# Mutating a helical minibinder on the wall of a beta-barrel

The surface covered by this binder was a largely hydrophobic stretch of strands, with adjoining loops, on an outer membrane beta-barrel protein from Litoribacter. The binder, a 92-residue minibinder, laid its first helix along the strands and reached the loops with its first and second helices.

Target sequence: MKKNLWILFFLTCLNLDGLAQGYSNKTPRHSLFFAAGPGFMYADNGGRLSMLDFKTRPTFDAGYIYHLTPKLGIRATLGTQWLQSNTQVPDRTIEKWGERNQAFAFSGNAYYFDIMPEITIGDPYKKSPNRFYGGVGLGILQVYRTQQTLIAENIITKDAFTQTAYFPIRFGYLRQLNLNWSAGAEGSFFFTLSDDLDGNVGYNTFGNDYLFQFKLAIRRTLYQ

Starting binder: SEDDENLEMVVLVIFLATLYLLAEYQIKQLEEKQKKYGRSKDRDKMLKFLRKLKKKFKKAIVKLVKKYMKKNGKKKDLKTKIMRKIWKMVMQ

Folding the sequences together gives this model.
């Protein structure tokens, strides 16, 4: 299992060899982008995905794309997402988590950086203002939080920090507005390798904590 | 160009293979939790969804690798080696 994930990580890194070989004959292009919108976290104390019962908070991204071919670019993203727990946890569950020194509530921020190959879907050779894109990458995520635990009928508040690797998965749409500007929307899903972003380890229904985002995006393509 | 198209195909297959393995990883994590903590309706639904997704990713990978190998199967370059390794991985 983990061996196959390391193989995929290695194969992702091997894409860089193709970069060096394929692009000596082309003028490179650059894009900058910004995105903002709501996001939420799936975790033990963050709500249930099947109920869509999550606390949404703002997220902001900024980044850069180096375009390798008409369909393929390498994207670097730097971003932040506010995080907050869902307050609708039953008292018995809060007590069970407290017996294991696990938080029932938290608030804080995630900060993240990733590298993602991005593929445009559709025919780049047609003059169409509409483009769809997607990608899977690899990054690092940091969560700074204040969390609450119920211990012996007392609520204990403390600050905590968790850092983990993650695989961003993004799909988006852009409409070309003019030669240099595009605008649209982007959905993001962060498959994190941690069960402790919310301060609650072990009872997560799905085993890992996830971040979800839906953002409006703008891009500026920089020629020359 | 043909080299650009081949690179784009390899990156797409790697993208799908990554999704395939993430689905496989999540399936195994959920199966272990079912053994340890018992069955859950939410876990059963997610397992069914992930198994369907894994199957769809596998089908797409196989289709694209076959297409690539029909055109490039006799080449001894890194791109073709990667495609063969991905094929072997999903056909296990």
């Amino acid at each position: 299992m983990k061996k196959n994930l390391w193989i995929l990580f290695f194969l992702t890194c091997l894409n860089l060899d193709g970069l060096a070989q394929g692009y000596s004959n082309k003028t490179p292009r650059h894009s900058l982008f910004f995105a903002a919108g709501p996001g939420f976290m799936y975790a033990d104390n963050g709500g249930r995905l099947s109920m869509l019962d999550f606390k949404t908070r703002p997220t902001f991204d900024a980044g850069y794309i180096y375009h390798l071919t008409p369909k393929l670019g390498i994207r670097a993203t730097l971003g932040t997402q506010w995080l907050q727990s869902n307050t609708q946890v039953p008292d018995r569950t809060i007590e069970k988590w407290g017996e294991r020194n696990q938080a029932f509530a938290f608030s804080g921020n995630a900060y993240y950086f990733d590298i993602m190959p991005e593929i445009t879907i559709g025919d780049p050779y047609k003059k169409s203002p509409n483009r769809f894109y997607g990608g899977v990458g690899l990054g690092i995520l940091q969560v700074y939080r204040t969390q609450q635990t119920l211990i012996a009928e007392n609520i204990i508040t403390k600050d905590a920090f968790t850092q983990t690797a993650y695989f961003p998965i993004r799909f988006g749409y852009l409409r070309q507005l003019n030669l240099n500007w595009s605008a649209g929307a982007e959905g993001s899903f962060f498959f994190t390798l941690s069960d402790d972003l919310d301060g609650n380890v072990g009872y997560n229904t799905f085993g890992n904590d996830y971040l979800f985002q839906f953002k409006l995006a703008i891009r500026r393509t920089l020629y020359q | 160009s043909e080299d650009d198209e081949n690179l784009e195909m390899v990156v797409l297959v790697i993208f799908l293979a990554t999704l395939y393995l993430l689905a496989e990883y999540q399936i195994k994590q959920l199966e272990e939790k079912q053994k340890k903590y018992g069955r859950s309706k939410d876990r059963d639904k997610m397992l069914k969804f992930l198994r369907k997704l894994k199957k769809k990713f596998k089908k797409a990978i196989v289709k694209l690798v076959k297409k690539y190998m029909k055109k490039n199967g006799k080449k001894k370059d890194l791109k073709t080696k990667i495609m063969r390794k991905i094929w072997k991985m999903v056909m296990q």

All structures and binding effects described here were computed, and none was measured. Each mutant was compared with the parent sequence, meaning the best design up to that point.

## D4A

Binder D4, early in the first helix, packed on target T69. Predicted effect of D4A on binding: essentially none. Alanine only grazed T69, and binder K33 lost a backbone hydrogen bond to target N204, so neither contact appeared essential. The parent sequence was kept.

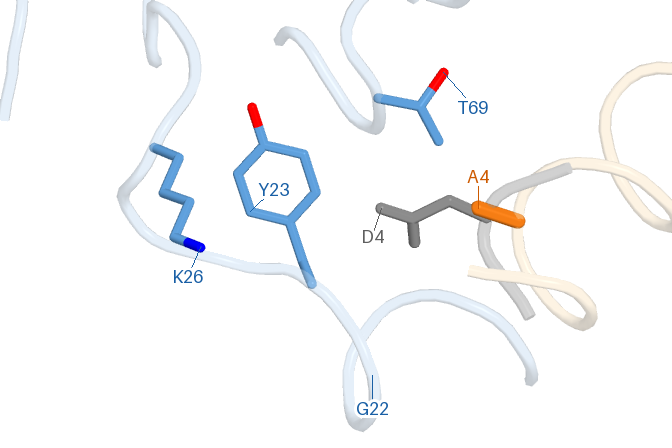
D4A near target T69 and Y23, with the old side chain gray, the new one orange and target residues blue. Only one of the repeated predictions is pictured each time, with dashes for its possible hydrogen bonds; the description keeps to bonds found in a majority of the models.

## L22V

Binder L22, midway along that helix, packed on target F167 and F191. According to the model, L22V likely diminished binding, and it was dropped. No reliable pose emerged, but the shorter, beta-branched valine may have fallen short of the two rings.

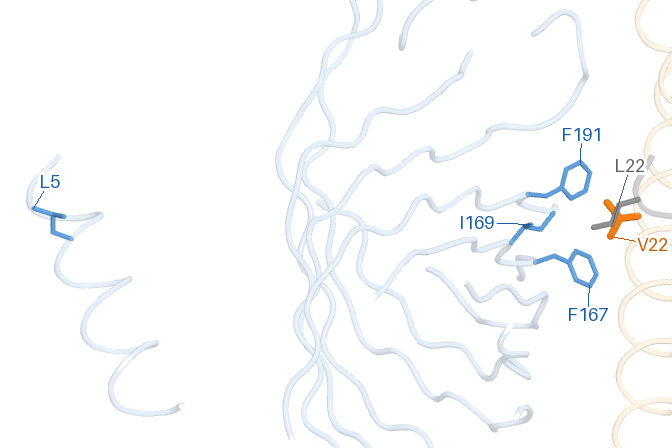
L22V beside target F167, I169 and F191.

## Q29K

Binder Q29 only brushed target loop residue N208. The Q29K mutant was predicted to bind more tightly and became the parent sequence. Lysine packed on target G207 and hydrogen-bonded to its backbone, suggesting that the longer side chain brought a donor within reach of the loop.

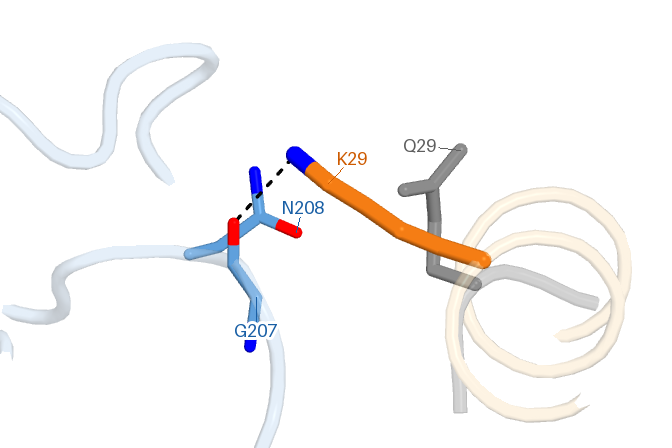
Q29K beside target G207 and N208.

## E8D

Binder E8 hydrogen-bonded to target T69 and packed on K71. The computed verdict on E8D was strongly destabilizing for binding, and it was discarded. The mutant had no dependable pose. Aspartate keeps the charge but is one carbon shorter, so reach probably mattered.

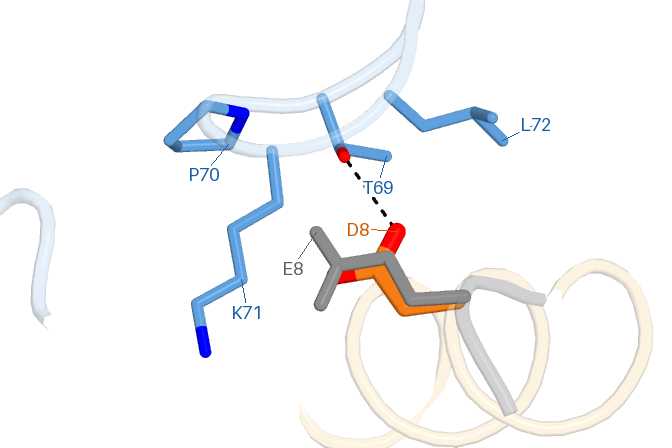
E8D near target T69, P70, K71 and L72.

## D3E

Binder D3 had no lasting contact with the target. With D3E present, the binder's hold was expected to stay about the same. Glutamate found no steady partner either, and the parent sequence stood.

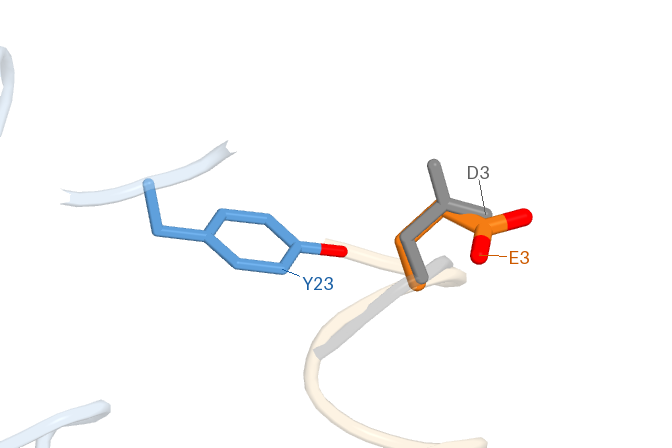
D3E near target Y23, with the old binder overlaid on the new pose.

## L30K

Binder L30 packed on target loop residue F206. Predicted effect of L30K: highly unfavorable, so it was rejected. No trustworthy pose was found, though placing a charge against the phenyl ring may have spoiled a hydrophobic contact.

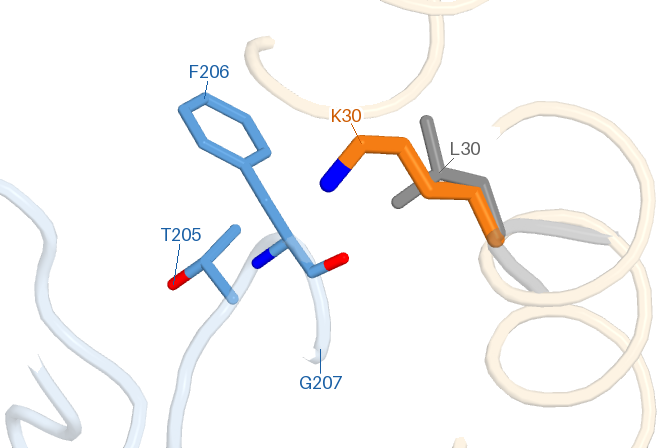
L30K overlaid on the earlier pose, near target T205, F206 and G207.

## Q26M

Binder Q26 packed on target F191 and hydrogen-bonded to both Y210 and the backbone of F206. The model indicated that Q26M likely weakened binding greatly, and it was set aside. The pose was uncertain. Methionine is similar in size but lacks the amide, which points to those hydrogen bonds as important.

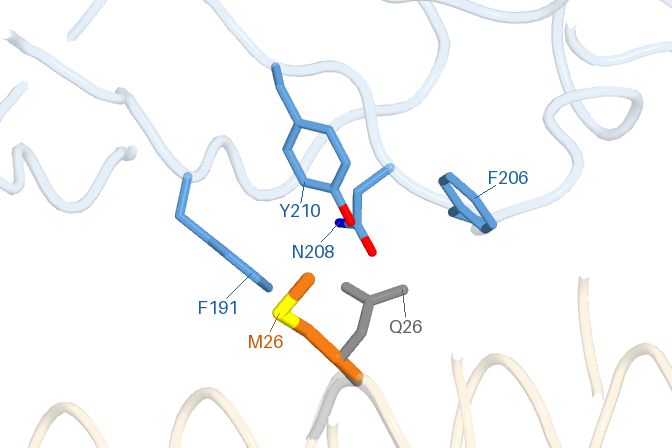
Q26M overlaid on the earlier pose, among target F191, F206, N208 and Y210.

## R51K

Binder R51, in the second helix, made no steady target contact. The R51K mutant was predicted to be on par with the parent sequence, which was retained. Lysine preserved the charge and likewise stayed out of the interface.

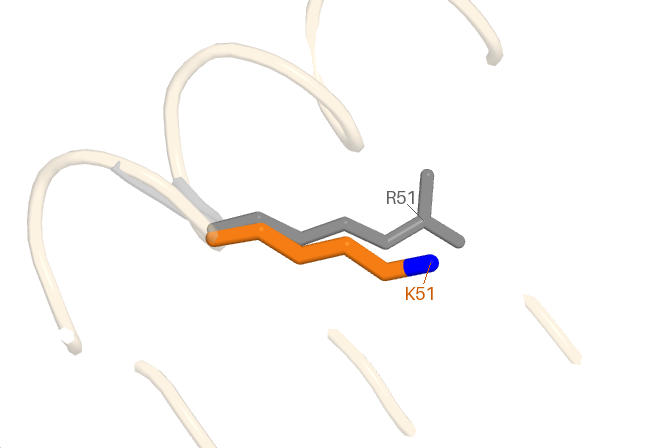
R51K, with no target residue close enough to show.

## K85E

Binder K85, in the third helix, also lacked a steady target partner. The computed verdict on K85E was neutral for binding. Glutamate gained no contact, so the charge reversal was probably too remote to matter, and it was not adopted.

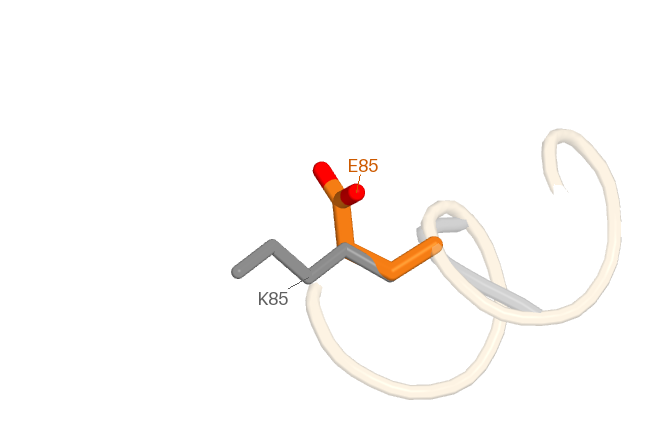
K85E, with the old binder overlaid on the new pose and no target residue nearby.

## L30Y

Binder L30, the partner of target F206, was next changed to tyrosine. With L30Y present, the binder's grip was expected to loosen, and leucine stayed. Tyrosine still packed on F206, but binder K33 and R43 lost backbone hydrogen bonds to target G202 and T205, respectively. The bulkier ring may have disturbed the fit against the loop.

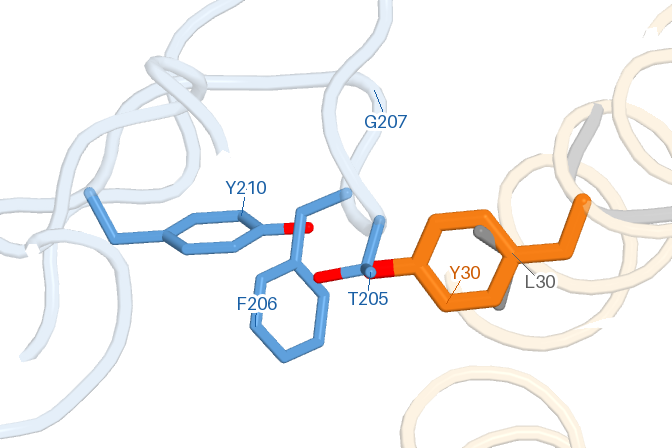
L30Y near target T205, F206, G207 and Y210, with the old binder overlaid on the new pose.

## L22P

This mutation replaced binder L22, which rested on target F167 and F191, with proline. Predicted effect of L22P: severely unfavorable, and it went no further. No convincing pose resulted. Proline lacks the backbone NH that a helix needs, so it probably distorted the helix besides removing leucine's packing.

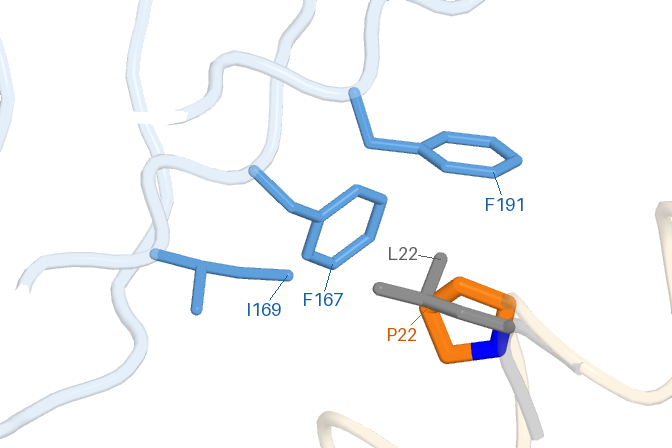
L22P overlaid on the earlier pose, near target F167, I169 and F191.

## L22W

Tryptophan then took the place of binder L22 against the same two target phenylalanines. By the model's account, L22W likely reduced binding sharply, and it was abandoned. Again the pose was unresolved, and the indole may have been too large. Together with valine and proline, this suggested a site sensitive to shape as well as hydrophobicity.

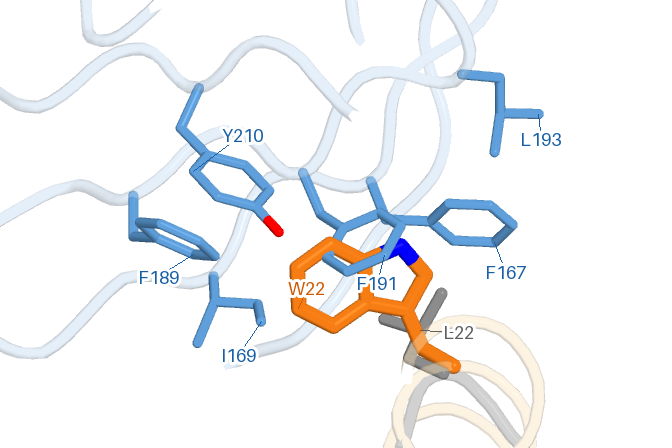
L22W overlaid on the earlier pose, near target F167, I169, F189 and F191.

## Y25W

Binder Y25 packed on target F191. The Y25W mutant was predicted to bind more loosely than the parent sequence and was not kept. Tryptophan touched both F191 and L193, but binder K29 stopped packing on target G207, and binder K33 lost its hydrogen bond to the target G202 backbone. The larger ring may have gained local contact at the expense of the loop.

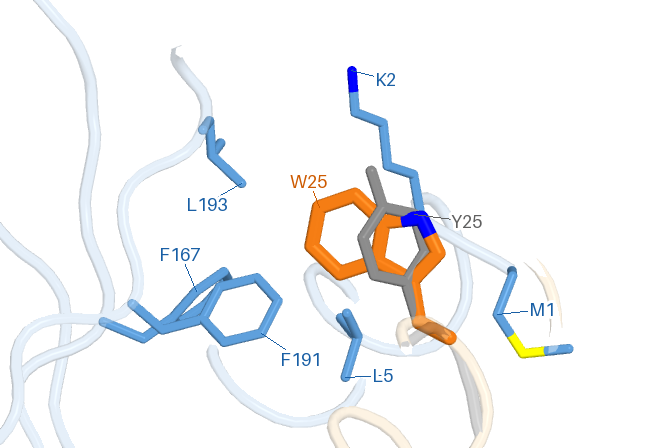
Y25W near target F167, F191 and L193, with the old binder overlaid on the new pose.

## F15M

Binder F15 lay on target strand residues G135 and V136. The computed verdict on F15M was strongly stabilizing for binding, and this mutant, still carrying Q29K, became the parent sequence. Methionine kept both contacts and added target P117 and I119, while binder V11 also reached P117. Glycine leaves a shallow hollow in a sheet, and a flexible side chain probably fitted it better than a rigid ring, letting the helix settle.

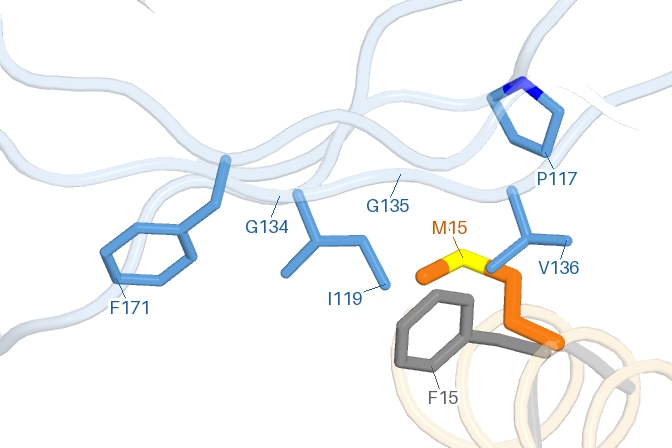
F15M among target P117, I119, G135 and V136.

## M15Y

The new binder M15 packed on target P117, I119, G135 and V136. With M15Y present, the binder's hold was expected to slacken greatly, so methionine remained. Tyrosine kept those partners and hydrogen-bonded to the target backbone at P117 and E118, and binder Y37 gained contact with target Y203. However, binder E8, V11 and L12 lost their packing on target T69, P117 and I119, respectively. A ring here plausibly propped the helix away from the strands, costing more than the new bonds returned.

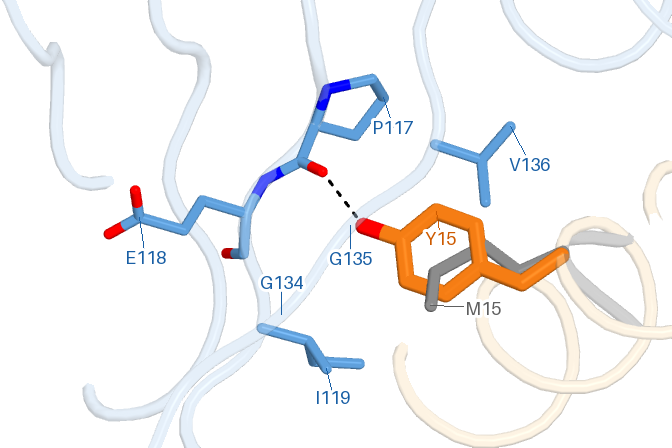
M15Y near target P117, E118, I119 and V136, with the old binder overlaid on the new pose.

## L30V

Binder L30, still packed on target F206, was shortened to valine. Predicted effect of L30V: about neutral, leaving the parent sequence unchanged. Valine kept the F206 contact. Binder D42 gained a salt bridge with target R48, while binder K29 lost its hydrogen bond to target G207. Unlike lysine or tyrosine, a compact nonpolar side chain seemed sufficient.

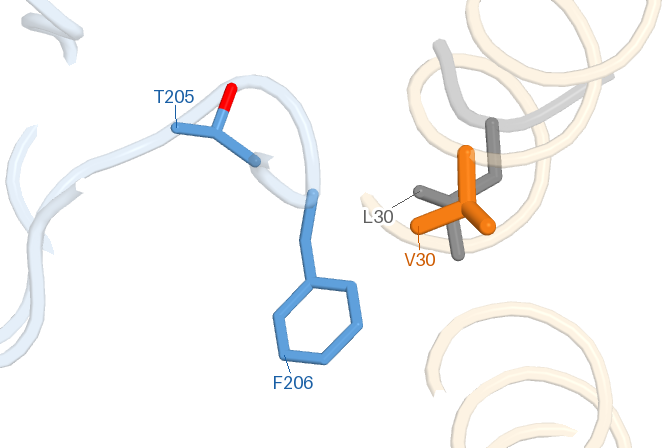
L30V beside target T205 and F206.

## T18I

Binder T18 packed on target V136 and F167. The model suggested that T18I likely had little effect on binding, and threonine was retained. Isoleucine touched the same residues, so the extra hydrophobicity apparently found nothing new to cover.

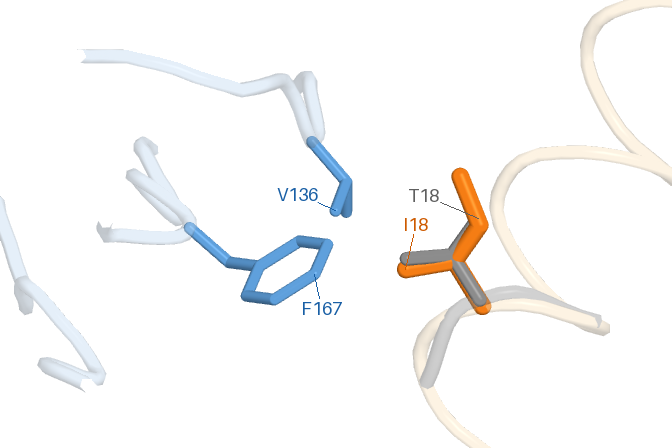
T18I beside target V136 and F167.

## The resulting design

The best design carried Q29K and F15M. It had a confidently modelled interface and was predicted to bind far better than the starting binder.

Final sequence: SEDDENLEMVVLVIMLATLYLLAEYQIKKLEEKQKKYGRSKDRDKMLKFLRKLKKKFKKAIVKLVKKYMKKNGKKKDLKTKIMRKIWKMVMQ

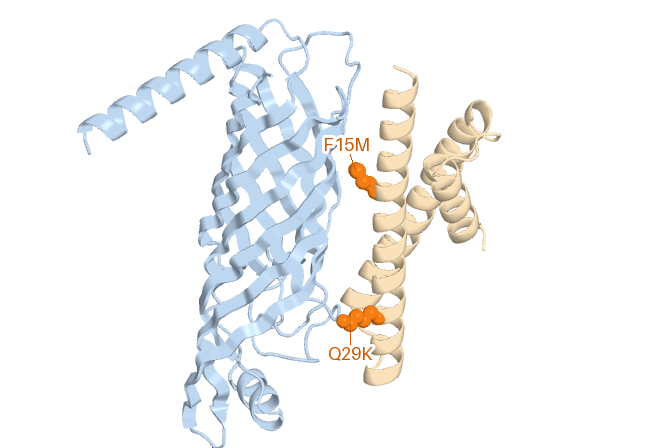
The final complex, with the target pale blue, the binder pale orange and the mutated side chains as orange spheres.

## What this target wants from a binder

Along the strands, the predictions favored closely fitted nonpolar side chains: flexible methionine at binder position 15, over target P117, I119, G135 and V136, and leucine at 22, against target F167 and F191. Binder L7, V11, L12 and L19 extended this face but were not varied.

Around that face, the predictions favored polar groups with enough reach: glutamate at binder position 8 for target T69, glutamine at 26 for target Y210 and the F206 backbone, and lysine at 29 for the target G207 backbone. Binder position 30 suited leucine or valine against target F206. The mutations tried at binder positions 3, 4, 18, 51 and 85 made little predicted difference.

The predictions argued against aromatic rings at binder position 15, valine, proline or tryptophan at 22, tryptophan at 25, lysine or tyrosine at 30, shortening E8 and removing the Q26 amide. A new contact was a poor guide on its own when neighboring residues lost theirs.